# A nanobody against a bacterial XXXCH domain-containing protein

Target, XXXCH domain-containing protein: MDFQTLKGNMDEVFERILDKTNHGEQPELKDAQEFVRLCRLLHMQASEEWAAEAEDFAHLAEKFLQVLKEDDLQESIVIVESLDAAKDYCHRMFSL

Starting nanobody, numbered sequentially along the chain: EVQLVESGGGLVQPGGSLRLSCAASGRTDGTLAMGWFRQAPGKGRELVASIEIENGNTYYPDSVEGRFTISRDNAKRMVYLQMNSLRAEDTAVYYCAALRVEDDGTSTMYWGQGTQVTVSS

Predicted starting complex, target first:
């Protein structure tokens, strides 16, 4: 899967996750699983310049999935907010 | 832990072909994807091929698309890189890599030691 398609698919899935948490609702497990899968692939594709950031992002996404499986909505919301902030940072710093 | 051992590197003329092999051992359950990276002198390491284990989907950057093919033999725990139409700019150390989900749900990248590929007249 090429990088622009990967990034686009991540954006689509994350928008669904963020919409749920913005309304105080549990994100769909399927969306969280797909988001984590895409973050892992992004990490594998990341250039050396930003590979460490991509790894950290994938690990944060993996923590989100863990917390979601534990049905902890408050922590899920917190982690999704952290993912949103990290996504904005990567866009600004690496033109992603 | 995953252990990865590459082989098949060597000296080849421009336009030639090589096939790299990667043997995986140890804790290979939970591997999501495997791939080949290369590092030329003075450059950063870059992905040249990857394969997702569950669905067999492959990825190649434009620089090698149509010339390199990744394949896998799950029964033998082997991954291969067929390199055709080799060019001088393909000269690099080639590394096998595996992305594994650990027992705690985090993913880790594992690396082989590398095999030298030199394309020269």
């Amino acid at each position: 899967m090429d990088f622009q398609t990967l990034k686009g698919n991540m954006d689509e899935v994350f928008e669904r996750i963020l919409d749920k948490t913005n309304h105080g609702e549990q994100p769909e497990l399927k969306d969280a699983q797909e988001f984590v899968r895409l973050c892992r692939l992004l990490h594998m594709q990341a250039s050396e310049e930003w590979a460490a950031e991509a790894e950290d992002f994938a690990h944060l996404a993996e923590k989100f999935l863990q917390v979601l499986k534990e049905d902890d909505l408050q922590e899920s919301i917190v982690i999704v907010e952290s993912l949103d902030a990290a996504k904005d940072y990567c866009h600004r710093m690496f033109s992603l | 832990e995953v252990q990865l051992v590459e082989s098949g590197g060597g000296l080849v003329q421009p336009g030639g072909s090589l096939r790299l092999s990667c043997a995986a051992s140890g804790r290979t359950d939970g591997t999501l994807a495997m791939g080949w990276f290369r590092q030329a002198p003075g450059k950063g390491r870059e992905l040249v091929a990857s394969i997702e284990i569950e669905n067999g989907n492959t990825y190649y950057p434009d620089s090698v698309e149509g010339r390199f093919t990744i394949s896998r033999d799950n029964a033998k725990r082997m991954v291969y890189l067929q390199m055709n139409s080799l060019r001088a700019e393909d000269t690099a150390v080639y590394y096998c890599a595996a992305l594994r989900v650990e027992d705690d749900g985090t993913s880790t990248m594992y690396w082989g030691q590398g095999t030298q590929v030199t394309v020269s007249s």

All structures and binding outcomes here are predictions, with no experimental measurements behind them.

## CDR2 and the surface around target Met44

The first candidate, p.Tyr59Leu in the binder's CDR2, is expected to weaken the complex. Tyr59 rests against target Gln45. Leucine keeps that contact and also reaches target Met1 and Asp2, so the contacts do not explain the decline. The starting design remains the parent sequence, the best so far.

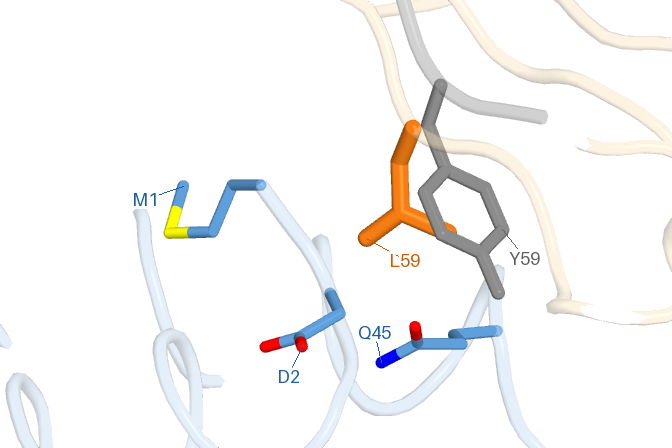
p.Tyr59Leu with target Met1, Asp2 and Gln45; in close-ups the old side chain is gray, the new one orange and target residues blue. Here and below, any dashes link polar atoms that lie close in one sampled model; a bond that most other predictions lack is treated as absent in the text.

When p.Gly35Tyr is introduced into CDR1, predicted binding falls sharply. Gly35 only grazes target Met44, and the tyrosine variant has no reliable docked position. The ring probably needs space that glycine leaves for the methionine.

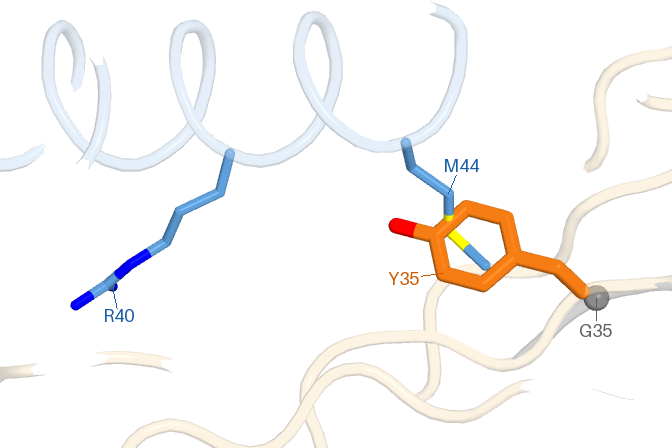
p.Gly35Tyr laid onto the parent's pose, with target Arg40 and Met44.

For this binder, p.Glu52Gln + p.Tyr59Lys in CDR2 is predicted to hinder binding. Glu52 forms a salt bridge with target Arg37 and lies against target Leu41, whereas neutral glutamine just brushes target Met1. Lys59 finds no stable partner. The binder shifts, gaining a salt bridge from its Arg45 to target Glu55 but losing hydrogen bonds to target Arg40 and Glu48. The two mutations' effects cannot be separated.

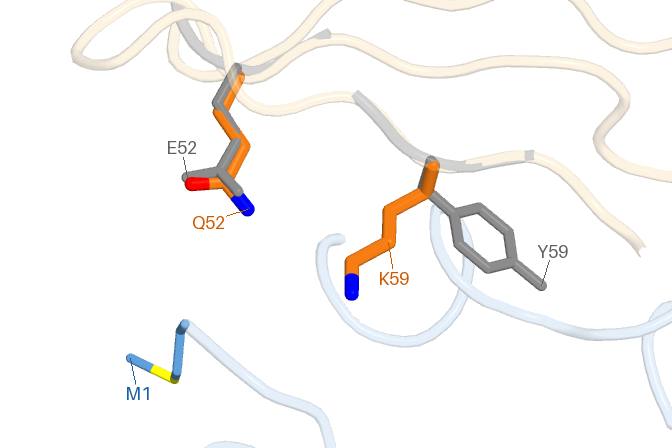
p.Glu52Gln + p.Tyr59Lys with target Met1, the old binder laid onto the new pose.

The prediction for p.Tyr59Val is improved binding, and this candidate becomes the parent sequence. Valine keeps the contact with target Gln45. Elsewhere, binder Arg45 gains a backbone-to-backbone hydrogen bond with target Glu48, and binder Met109 meets target His43. Since leucine fares worse, hydrophobicity alone is no explanation; the shorter, β-branched side chain may let the surfaces settle together.

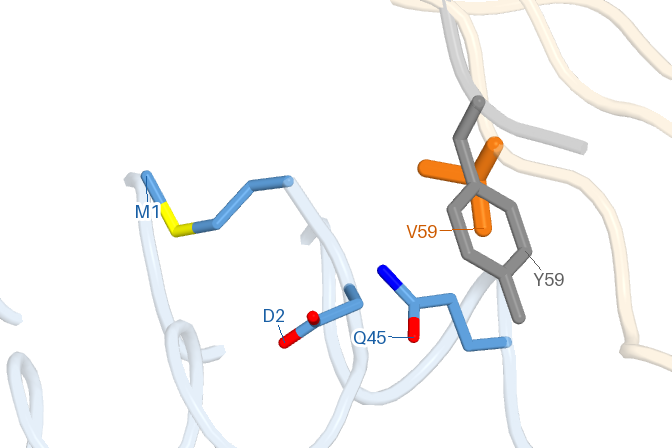
p.Tyr59Val with target Met1, Asp2 and Gln45.

The CDR2 pair p.Glu52Arg + p.Val59Ile is expected to weaken the complex greatly. No dependable pose emerges. Arginine would put a positive charge where glutamate pairs with target Arg37, making repulsion plausible, although the larger isoleucine near target Gln45 may contribute.

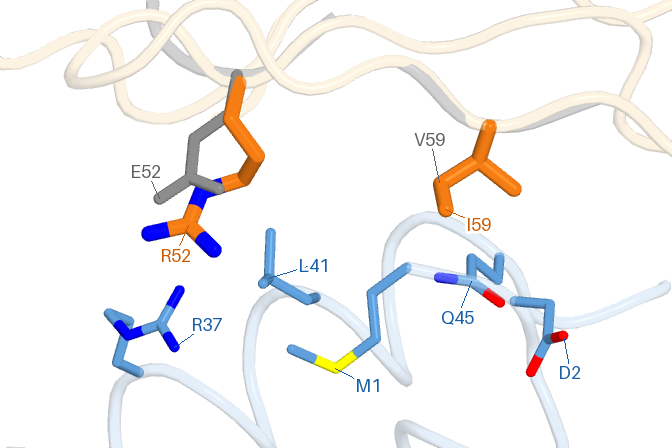
p.Glu52Arg + p.Val59Ile laid onto the parent's pose, with target Met1, Asp2, Arg37, Leu41 and Gln45.

With p.Gly35Val in the parent sequence, modelled binding declines steeply. Valine touches target Met44 more fully than glycine does, but binder Phe37 loses that methionine, Val59 loses target Gln45, and Met109 loses target His43. Together with the tyrosine result, this suggests that a side chain here props the interface open.

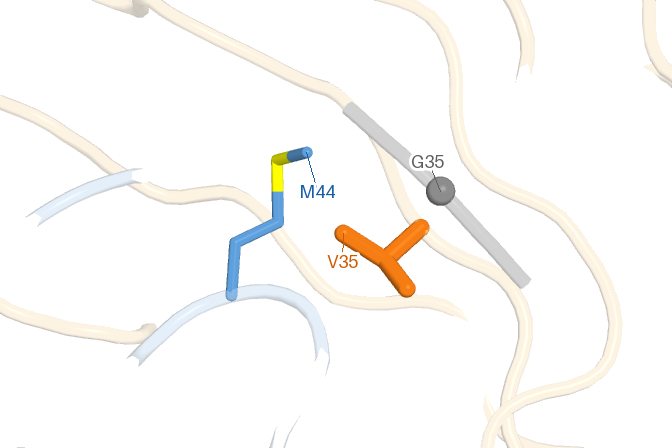
p.Gly35Val with target Met44.

## CDR3 and the target's N terminus

In CDR3, p.Gly105Tyr + p.Met109Asn is predicted to hinder binding severely. Position 105 keeps its backbone hydrogen bond to target Arg40. Asn109 trades methionine's packing against target His43 and Met44 for a hydrogen bond to the histidine. Binder Ser50 also loses target Met44, while Thr58 and Val59 pick up target Met1. Reduced nonpolar cover over Met44 is a plausible cost, but neither mutation is tested alone.

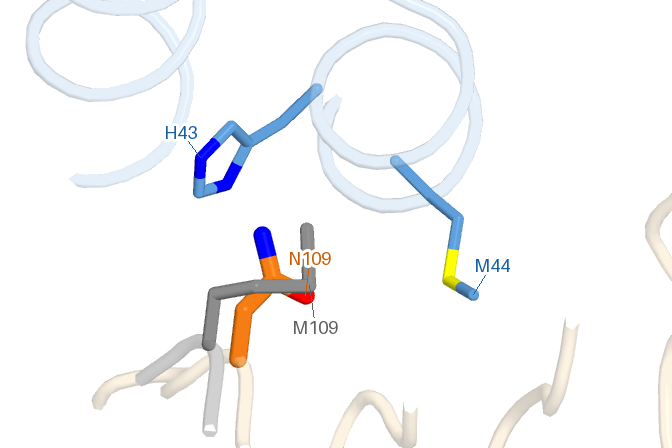
p.Met109Asn with target His43 and Met44.

For p.Asn57Asp + p.Gly105Lys, in CDR2 and CDR3, the computed outcome is stronger binding, and both mutations pass into the parent sequence. Asn57 has no steady partner, whereas aspartate hydrogen-bonds to the backbone of target Met1. Lys105 preserves the backbone bond to target Arg40. Binder Leu32 gains target Leu41, and Val59 gains target Met1. A better hold on the N terminus may help, though the credit belongs to the pair.

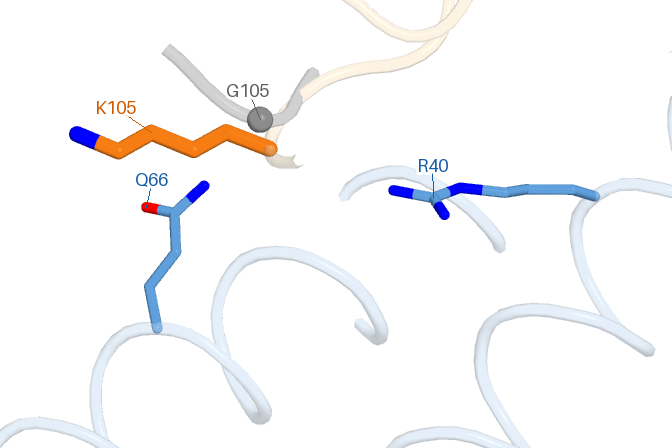
p.Gly105Lys with target Arg40 and Gln66.

The combination p.Val59Thr + p.Leu99Phe is expected to leave the complex much weaker. Threonine keeps valine's contact with target Met1 and adds a hydrogen bond to its backbone. In CDR3, phenylalanine retains leucine's contacts with target Arg40 and Met44 and adds His43. However, binder Leu32, Phe37 and Met109 lose target Leu41, Met44 and His43, respectively. The ring may displace its neighbors, though threonine could share responsibility.

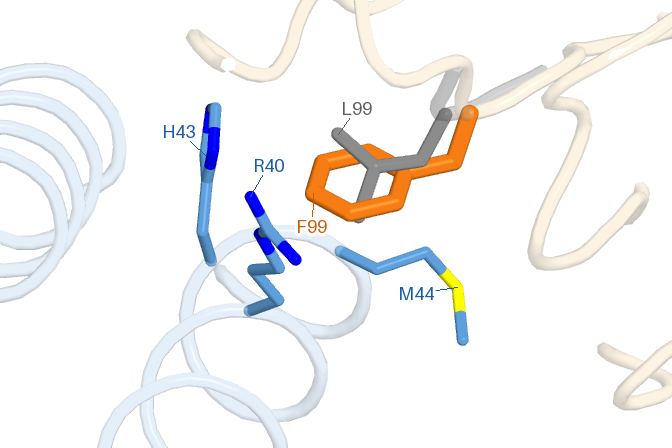
p.Leu99Phe with target Arg40, His43 and Met44.

When p.Leu99Asn + p.Ser107Ala enters CDR3, predicted binding drops sharply, with no credible pose. In the parent sequence, Leu99 lies against target Arg40 and Met44. Ser107 touches target Arg40, makes backbone hydrogen bonds to target His59 and Glu62, and also bonds to Glu62 through its side chain. The pair removes both a nonpolar surface and a hydroxyl, and either loss could matter.

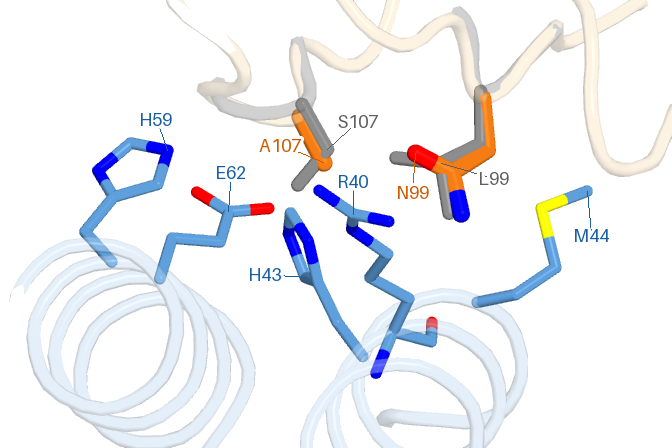
p.Leu99Asn + p.Ser107Ala laid onto the parent's pose, with target Arg40, His43, Met44, His59 and Glu62.

On its own, p.Ser107Asp is predicted to hinder binding. Aspartate keeps the backbone bonds and adds hydrogen bonds to target His43 and His59, but it replaces serine's side-chain bond to target Glu62 with a nearby like charge. Repulsion probably outweighs the new bonds.

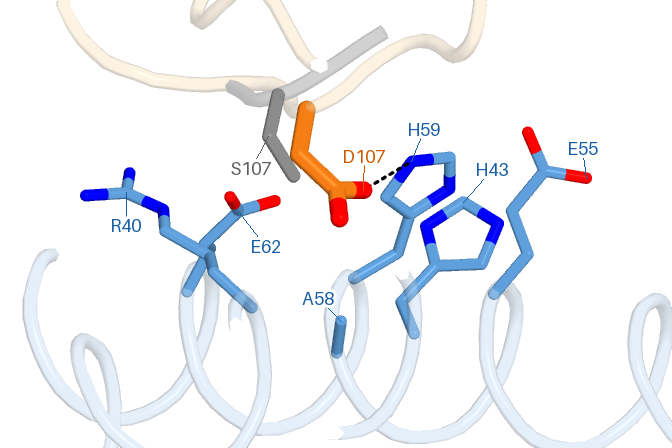
p.Ser107Asp with target Arg40, His43, Glu55, Ala58, His59 and Glu62.

The prediction for p.Ser107Glu is greatly weakened binding. The model cannot place this candidate with confidence. Glutamate would bring the same negative charge toward target Glu62, and its extra length may fit poorly where serine sits.

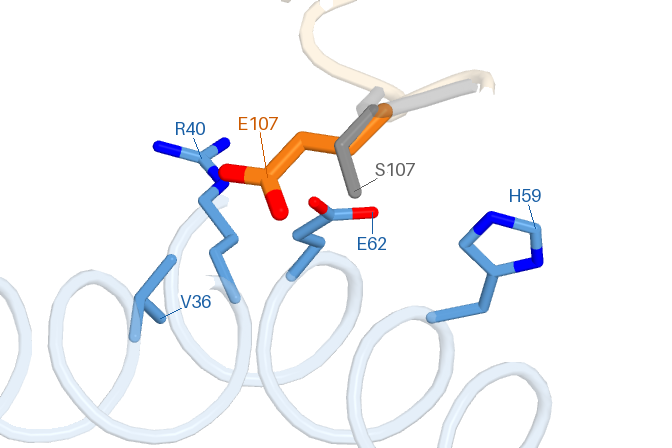
p.Ser107Glu laid onto the parent's pose, with target Val36, Arg40, His59 and Glu62.

## CDR1, CDR2 and the helix from target Arg37 to Gln45

The CDR1 mutation p.Ala33Gly is expected to leave binding about the same, so the parent sequence stays. Alanine's methyl group meets target Met44, which glycine scarcely reaches. Binder Phe37 and Ser50 also lose that methionine, and Leu32 loses target Leu41. The contacts do not explain why these losses are tolerated.

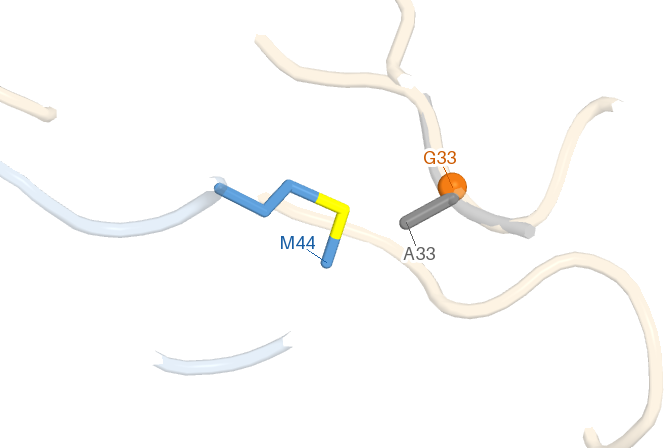
p.Ala33Gly with target Met44.

When p.Ala33Trp + p.Ser107Glu is introduced, modelled binding declines steeply, and no reliable pose is found. Tryptophan might crowd target Met44, but Glu107 alone already has a similar outcome, so the effect of the larger residue at 33 remains unknown.

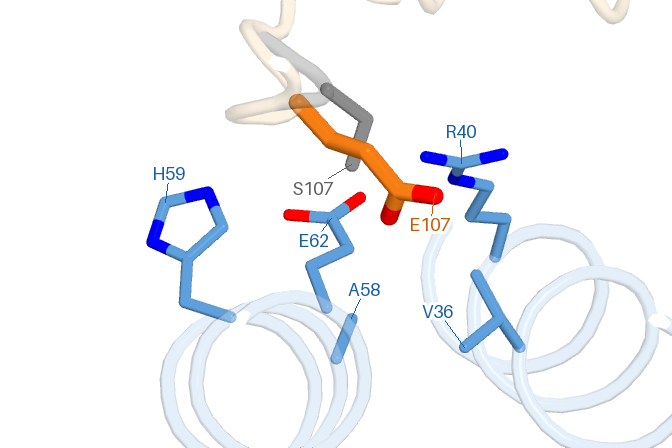
p.Ser107Glu laid onto the parent's pose, with target Val36, Arg40, Ala58, His59 and Glu62.

For this binder, p.Leu32Phe in CDR1 is predicted to help binding, and it joins the parent sequence. Phenylalanine keeps leucine's contacts with target Arg40 and Leu41 and extends to Arg37. A flat ring suits leucine and the long side chains of arginines, which may explain the gain. It comes despite binder Asp57 losing its bond to target Met1, Leu99 losing target Met44, and Ser107 losing target Arg40.

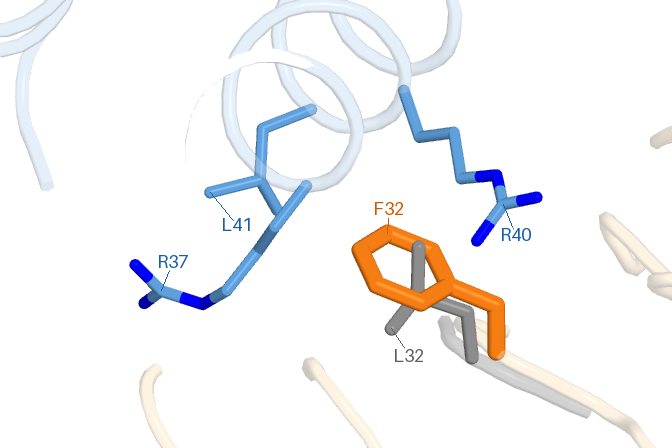
p.Leu32Phe with target Arg37, Arg40 and Leu41.

For p.Glu52Ser + p.Val59Pro in CDR2, the computed outcome is far weaker binding, without a trustworthy pose. Serine cannot form the salt bridge to target Arg37. Proline replaces the valine lying against target Met1 and Gln45 and may distort the binder's strand. Either could be responsible.

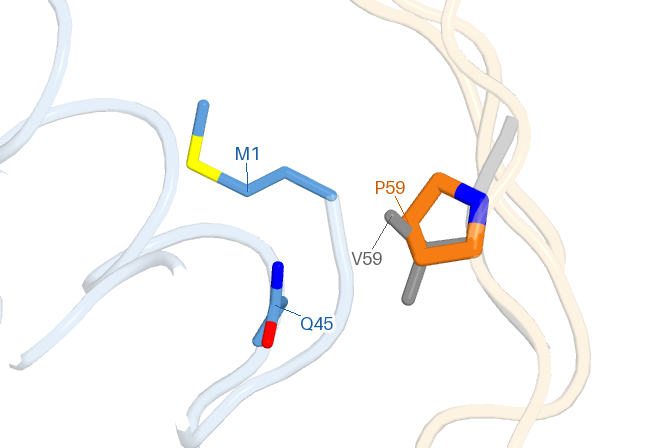
p.Glu52Ser + p.Val59Pro laid onto the parent's pose, with target Met1 and Gln45.

## What the target asks of a binder

The best design carries p.Leu32Phe + p.Asn57Asp + p.Tyr59Val + p.Gly105Lys. It has a confidently modelled interface and is predicted to bind far better than the starting nanobody.

Final sequence: EVQLVESGGGLVQPGGSLRLSCAASGRTDGTFAMGWFRQAPGKGRELVASIEIENGDTVYPDSVEGRFTISRDNAKRMVYLQMNSLRAEDTAVYYCAALRVEDDKTSTMYWGQGTQVTVSS

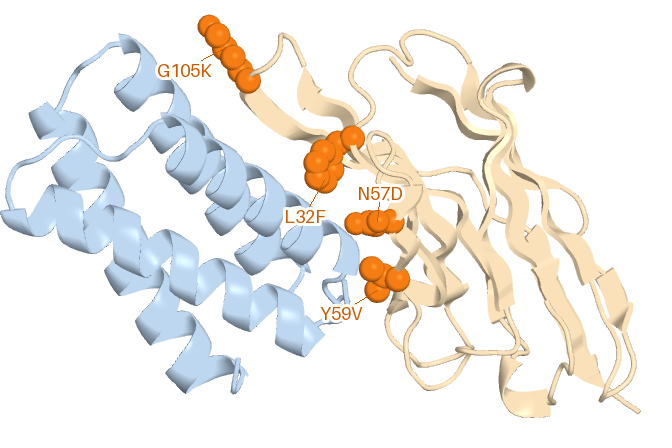
The final complex, with the target pale blue, the binder pale orange and side chains that differ from the start as orange spheres.

The predictions favor a close fit along the target helix bearing Arg37, Arg40, Leu41 and Met44. Binder Ala33, Phe37, Ser50 and Met109 surround Met44, with glycine leaving room at 35. Aromatic Phe32, aliphatic Leu99 and Val101 cover Arg40. Acidic Glu52 pairs with Arg37, and every candidate replacing it fares worse, though always with a second mutation.

Toward the edges, the predictions favor compact valine at binder position 59 against target Met1 and Gln45, and small, neutral serine at 107 beside target His59 and Glu62. Binder Arg45 and Lys105 hold target Glu48 and Arg40 through backbone hydrogen bonds. Lys105 also touches target Gln66, but it and Asp57 are supported only as a pair.

The clearest things to avoid are added bulk at binder position 35, negative charge at 107, and new contacts gained at the expense of the packing around target His43 and Met44.